The target is the probable GTP-binding protein EngB from the Bacteroidota/Chlorobiota group.

Target sequence: MKISTAEFVNSVSDLSQLPTAHLPEIVFIGRSNVGKSSLINKICNKSKLAKTSSVPGRTRMLNYYLINEEFYFVDLPGYGYAKVPEQIKTGWRKLVEEYISTRKNIKLVFELMDSRHDPTYLDQLMVNWLEYYEINYAIVLTKADKISSNKMERQIYRTSKIVSNDELCKDYIPFSAISGEGKDTVVKLITESLK

Starting binder sequence: MSRREHKSGLSPEEVARIAVWELHAALRLLEKRPDSPRLREIIRRTEEAIERVERAKSKDDVLDALDEIEALLEEDYPDLAESIKQAIEYLE

Computed backbone of the complex, before any changes:
């Protein structure tokens, strides 16, 4: 498909605020500062649609974007930020877990991981969540422009070790918001998940 | 009665849910290993641990179940034992 329109709809802090339209949802999740907003902007051909933030704790909401007037991108709050108070971390997990476990129109989740680092326990925990609820997902290895091809191959291998259900994990996608590597692969997988 | 200091701030219900997710991941990875009587025993005890965790009333009961599975896995499947150990450290 071609992404022709992308518009911010709403920020949601609890599930009662979710859109009532039963449009398909494509979900983006990852650690804070993994490059999630940059990815969303790159694949939507926008510079400012999804806001990037270096300030800890500012993204504690689900952000909805209407794509081609036909489906949603859902940008989940970043996880694993060390300076966030424990009560906020608990609220984050409750919101995200409740969303993943109850929302029936999720078609695909992109789990973003920074390719410069090995998968963390929180990355493993997120994969285990998705697999427990039988959600189709793909792993996006961000910042591919910052590492060599050999390092990327090693990171894909290490990341594959946290995957316990190969049928649910659809791909491992090297991605760079700078070079555009992986953009077409992400869009192709979105297109396939919406069929 | 608590047997250990709880650092995470997670409720017993949250600890149990995370433990269930981790044990199911371990179970799926075990099911990929070459079949043996020892593997079948480990799978059965992992399934029993899931049931214990689902019925647990305290964090200590959940953590005790995870400790048992970590110890069970340590000799035969040290990679899976390490994953369970990381879960215990997160949940404590």

All structures and effects on binding described here are computed, and none has been measured.

## Variant 1: Ala25 to Trp

The starting design serves as the current lead. Its Ala25, which rests against target Asn128 from helix 1, is mutated to Trp. Predicted affinity is lower. The variant cannot be placed reliably on the target, perhaps because the rigid indole is hard to accommodate here.

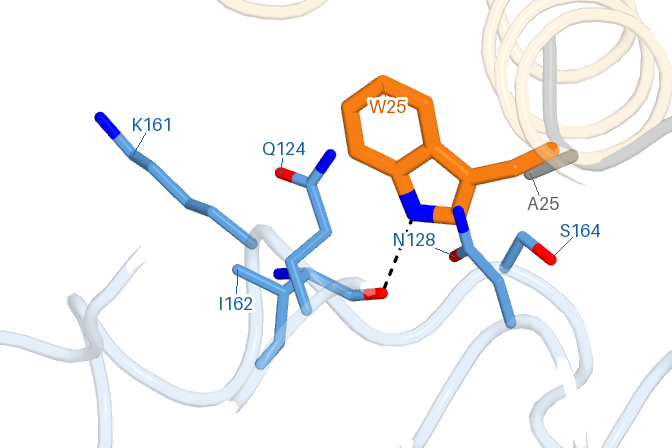
Ala25 to Trp, with the old side chain in gray, the new one in orange, and target Gln124, Asn128, Lys161, Ile162 and Ser164 in blue. The close-ups each come from a single predicted structure, whose polar contacts are dashed; the description keeps to bonds found in a majority of the models.

## Variant 2: Ala87 to Leu

In binder helix 4, Ala87 lies against target Tyr121. Mutation to Leu is predicted to be severely damaging. No dependable model of the complex emerges, but a branched side chain may crowd the tyrosine ring where a methyl group fits.

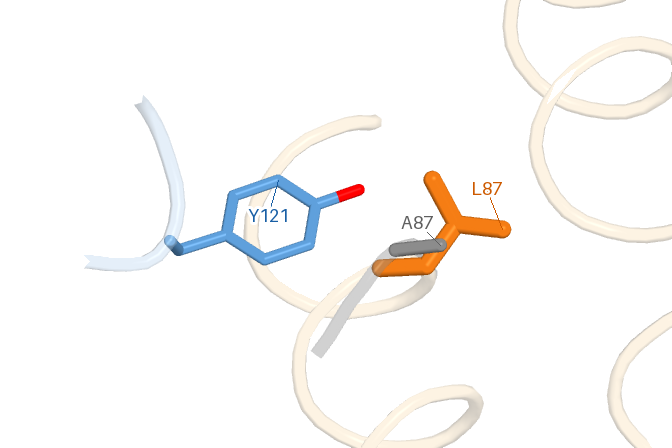
Ala87 to Leu beside target Tyr121.

## Variant 3: Ala87 to His

The same binder alanine facing target Tyr121 now becomes His. This variant is a much poorer predicted binder than the current lead. Its binding mode is uncertain, though similar results with Leu and His suggest that size matters more than polarity.

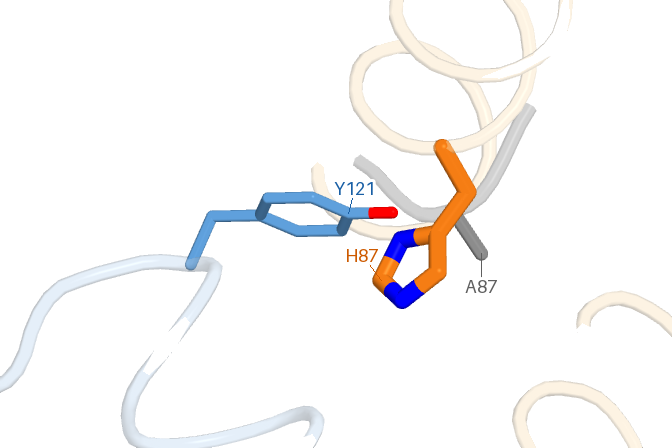
Ala87 to His beside target Tyr121.

## Variant 4: Trp21 to Ser

Trp21 to Ser replaces a helix 1 residue that contacts target Glu97, Leu125, Trp129, Tyr132 and Tyr133. Predicted affinity is far lower. The binder has no well-defined placement, and serine is probably too small and polar to cover this largely hydrophobic patch.

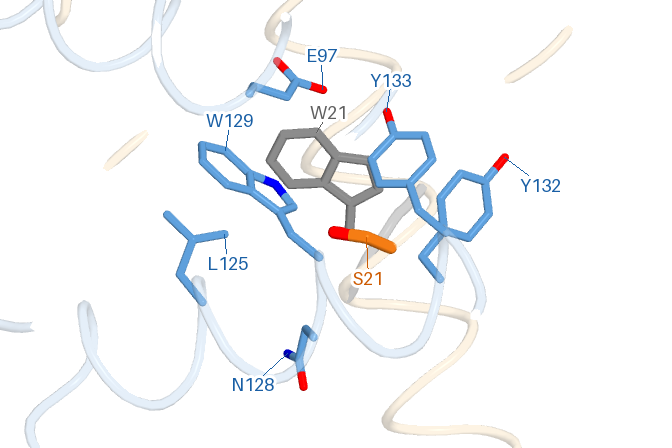
Trp21 to Ser among target Glu97, Leu125, Asn128, Trp129, Tyr132 and Tyr133.

## Variant 5: Tyr90 to Asn

Binder Tyr90, in helix 4, meets target Tyr121, Leu122 and Leu125. Its mutation to Asn is predicted to be highly damaging. The new contacts cannot be assigned with confidence, but a short amide is unlikely to replace the ring's broad nonpolar surface.

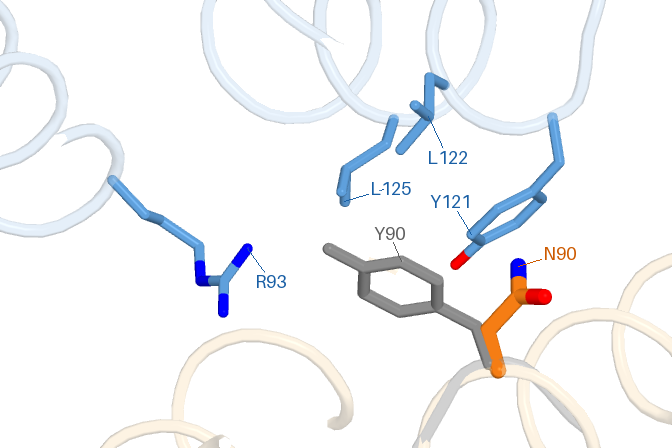
Tyr90 to Asn, overlaid on the earlier design's pose, with target Arg93, Tyr121, Leu122 and Leu125.

## Variant 6: Val20 to Ala

Val20 to Ala shortens a helix 1 side chain that touches target Tyr132. The result is a poorer predicted binder. Ala20 keeps no consistent target contact, and the salt bridge from binder Arg28 to target Glu131 also disappears. Valine may therefore help seat this stretch of the helix.

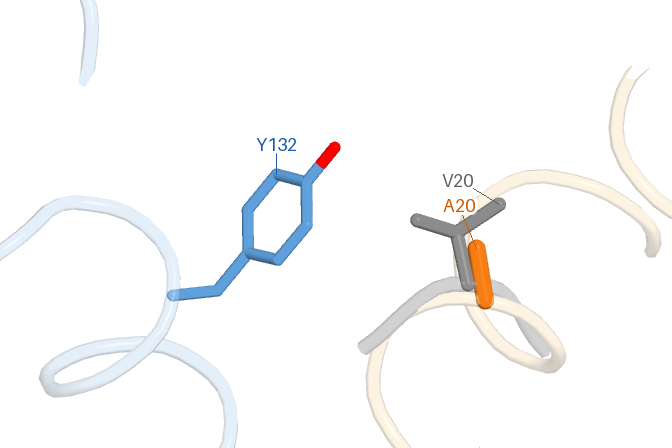
Val20 to Ala near target Tyr132.

## Variant 7: Arg28 to Leu

Binder Arg28, in helix 1, forms a salt bridge with target Glu131 and touches target Ser164. With Leu in its place, predicted affinity is much lower. The complex is not modelled reliably. Leucine cannot pair with a carboxylate, so loss of the salt bridge is a plausible cause.

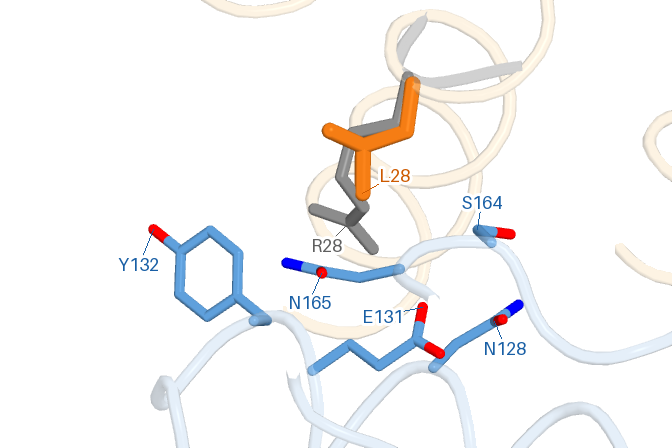
Arg28 to Leu with target Asn128, Glu131, Tyr132, Ser164 and Asn165.

## Variant 8: Ala25 to Lys

Binder Ala25, next to target Asn128, is mutated to Lys. The mutation is predicted to be tolerated, with essentially no change, and is not carried forward. Lys25 hydrogen bonds to target Asn128 and the Ile162 backbone, and touches target Ser164. Losses elsewhere may offset these gains: binder Lys32 gives up its salt bridge to target Asp166, while binder Gln86 and Tyr90 lose contact with target Tyr121 and Leu125, respectively.

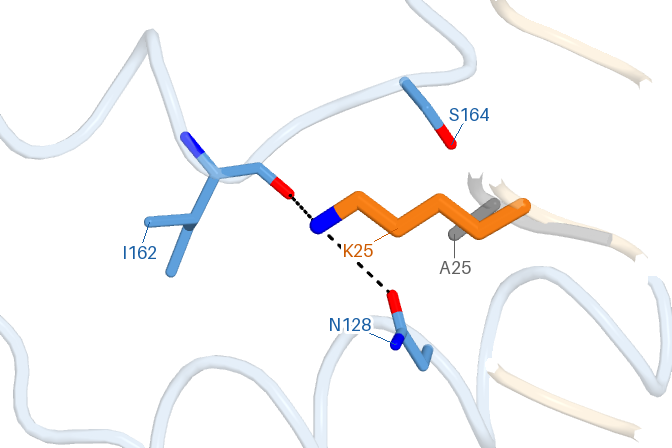
Ala25 to Lys with target Asn128, Ile162 and Ser164.

## Variant 9: His24 to Tyr

His24 to Tyr exchanges the ring of a helix 1 residue lying against target Tyr132. The variant is a far poorer predicted binder. Its position on the target is unresolved, and the longer ring may simply lack room.

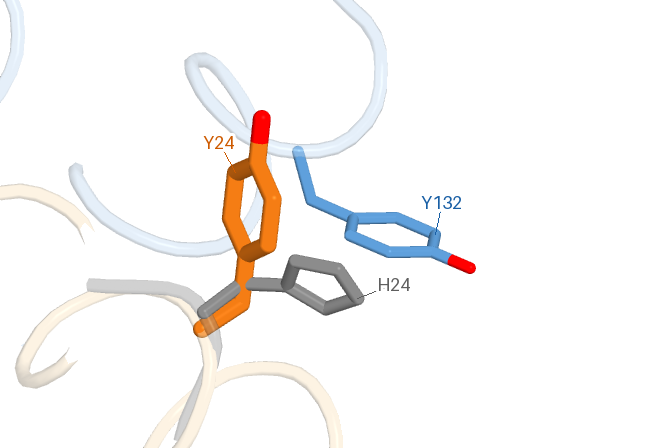
His24 to Tyr, overlaid on the earlier design's pose, beside target Tyr132.

## Variant 10: Arg17 to His

Binder Arg17 extends from helix 1 to form a salt bridge with target Glu97. Mutation to His is predicted to be strongly damaging. No trustworthy arrangement of the complex is obtained. Histidine, shorter and mostly neutral, probably cannot maintain the ion pair.

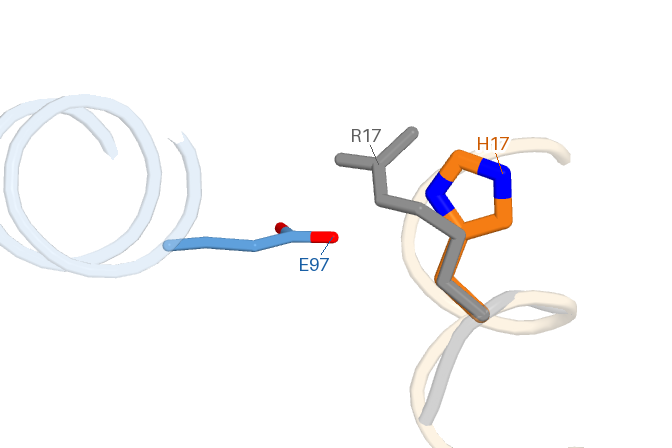
Arg17 to His, overlaid on the earlier design's pose, near target Glu97.

## Variant 11: Ser8 to Arg

Ser8 to Arg alters a binder loop residue that only grazes target Glu86. Predicted affinity is lower. Although arginine could in principle pair with the glutamate, the binding mode is uncertain and the contacts offer no explanation.

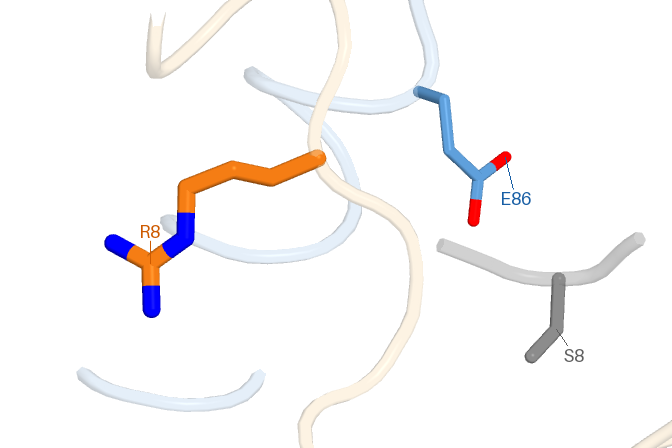
Ser8 to Arg, overlaid on the earlier design's pose, near target Glu86.

## Variant 12: Leu29 to Lys

Binder Leu29, in helix 1, touches Ser164 in a target loop. Mutation to Lys is predicted to be advantageous, and this variant becomes the current lead. Lys29 retains that contact and adds a hydrogen bond to the backbone of target Lys161, while binder Leu10 gains contact with target Arg93. Lysine likely suits the site because its amine can reach a backbone carbonyl near the end of a target helix.

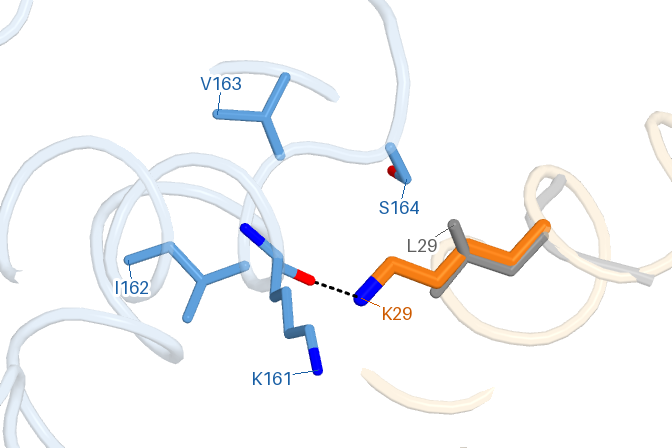
Leu29 to Lys with target Lys161, Ile162, Val163 and Ser164.

## Variant 13: Trp21 to Ile

With Lys29 retained, binder Trp21 is mutated to Ile. The tryptophan spans target Glu97, Leu125, Trp129, Tyr132 and Tyr133. Predicted affinity is much higher, and the current lead now carries both Ile21 and Lys29.

On the target, Ile21 keeps contact with Trp129 and Tyr132, gains Asn128 and relinquishes the rest. Taken with the Ser variant, this suggests that the position needs a hydrophobic side chain, and that a compact one lets the helix settle better than an indole does.

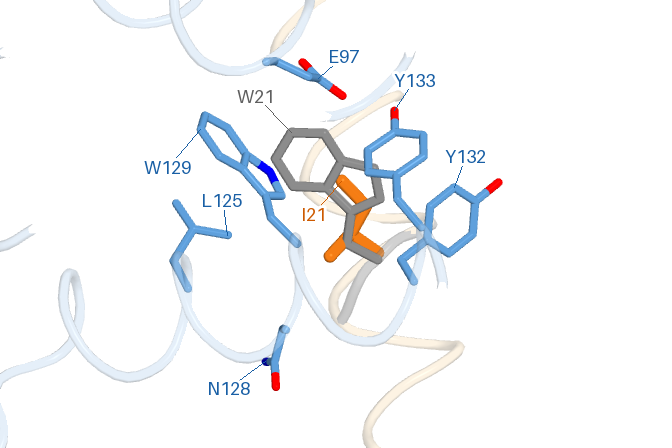
Trp21 to Ile among target Glu97, Leu125, Asn128, Trp129, Tyr132 and Tyr133.

## Variant 14: Ala25 to Trp

Ala25 to Trp is repeated in the current lead, where the alanine still rests against target Asn128. The variant is again a poorer predicted binder. Trp25 touches target Gln124 and Asn128 and hydrogen bonds to the Ile162 backbone, and binder Lys29 gains a hydrogen bond to the backbone of target Val163. These added contacts do not explain the decline. Since flexible Lys was tolerated here, the cost may lie in fitting a rigid ring.

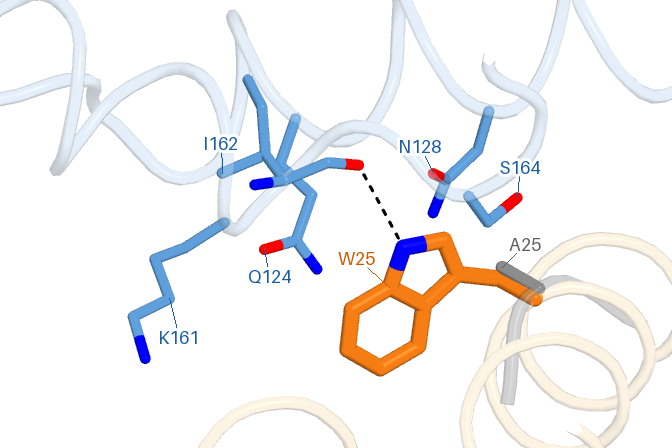
Ala25 to Trp with target Gln124, Asn128, Lys161, Ile162 and Ser164.

## Variant 15: Ala87 to Leu

Ala87 of the current lead, in contact with target Tyr121, is mutated to Leu. Predicted affinity is far lower. Leu87 makes only marginal contact with the tyrosine, and binder Glu22 loses both its hydrogen bond and its packing there, leaning instead on target Leu125 and Asn128. The larger side chain appears to disrupt how both binder helices meet Tyr121.

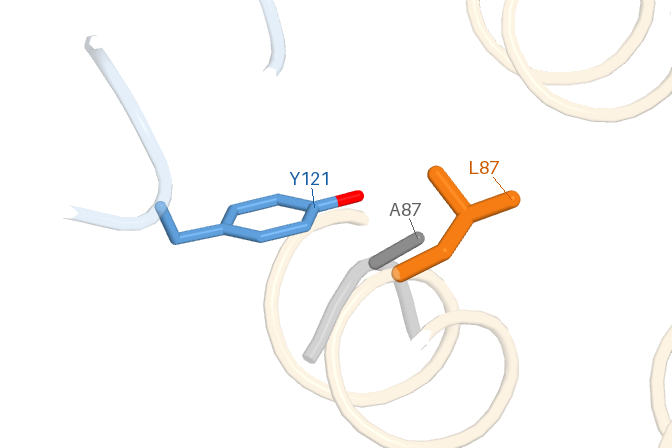
Ala87 to Leu near target Tyr121.

## Variant 16: Glu22 to Trp

Binder Glu22, in helix 1, hydrogen bonds to target Tyr121 and Asn128 and also lies against the tyrosine. Mutation to Trp is predicted to be very damaging. Trp22 contacts target Tyr121, Gln124 and Leu125 but makes neither hydrogen bond. Binder Arg28 trades its salt bridge with target Glu131 for a hydrogen bond to that residue's backbone, and binder Ala87 parts from target Tyr121. The added nonpolar contact probably cannot compensate for these losses.

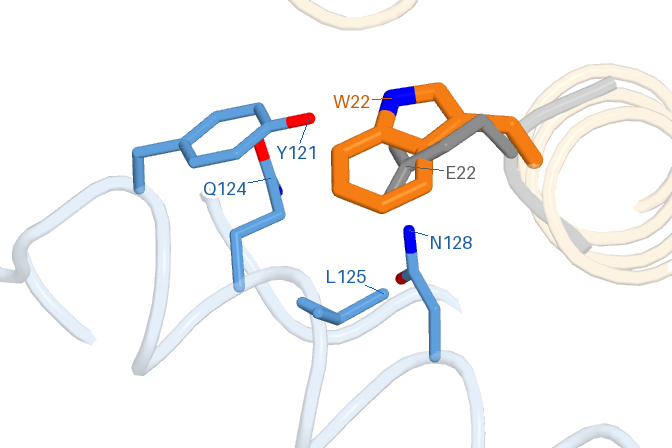
Glu22 to Trp with target Tyr121, Gln124, Leu125 and Asn128.

## Final design and target preferences

The best design is variant 13, which combines Leu29 to Lys with Trp21 to Ile. Its predicted affinity is far higher than that of the starting design, and its interface is modelled with confidence.

Final binder sequence: MSRREHKSGLSPEEVARIAVIELHAALRKLEKRPDSPRLREIIRRTEEAIERVERAKSKDDVLDALDEIEALLEEDYPDLAESIKQAIEYLE

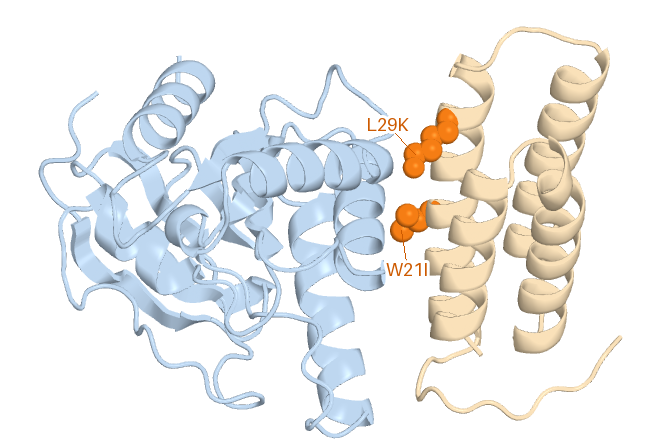
The final complex, with the target in pale blue, the binder in pale orange, and the side chains introduced by Trp21 to Ile and Leu29 to Lys as orange spheres.

The predictions favor a binder whose helix 1 carries most of the interface. At its center, they prefer a medium-sized hydrophobic residue, Ile21, against target Trp129 and Tyr132, with binder Val20 and His24 also meeting Tyr132. Helix 4 addresses target Tyr121, for which a small residue at binder position 87 and an aromatic one at 90 are favored.

Around this core, the favored side chains are charged. Binder Arg17 and Arg28 pair with target Glu97 and Glu131, binder Glu22 hydrogen bonds to target Tyr121 and Asn128, and binder Lys29 reaches the backbone of target Lys161. The final model also has salt bridges from binder Glu14 and Lys32 to target Arg93 and Asp166, although neither binder position was mutated.

The predictions argue against Leu or His at binder position 87, larger rings at 24 and 25, Ala at 20, small polar residues at 21 and 90, and removal of the charges at 17, 22 and 28. Overall, they favor side chains that fit the available space and preserve the polar pairings over bulky ones that merely touch more of the target.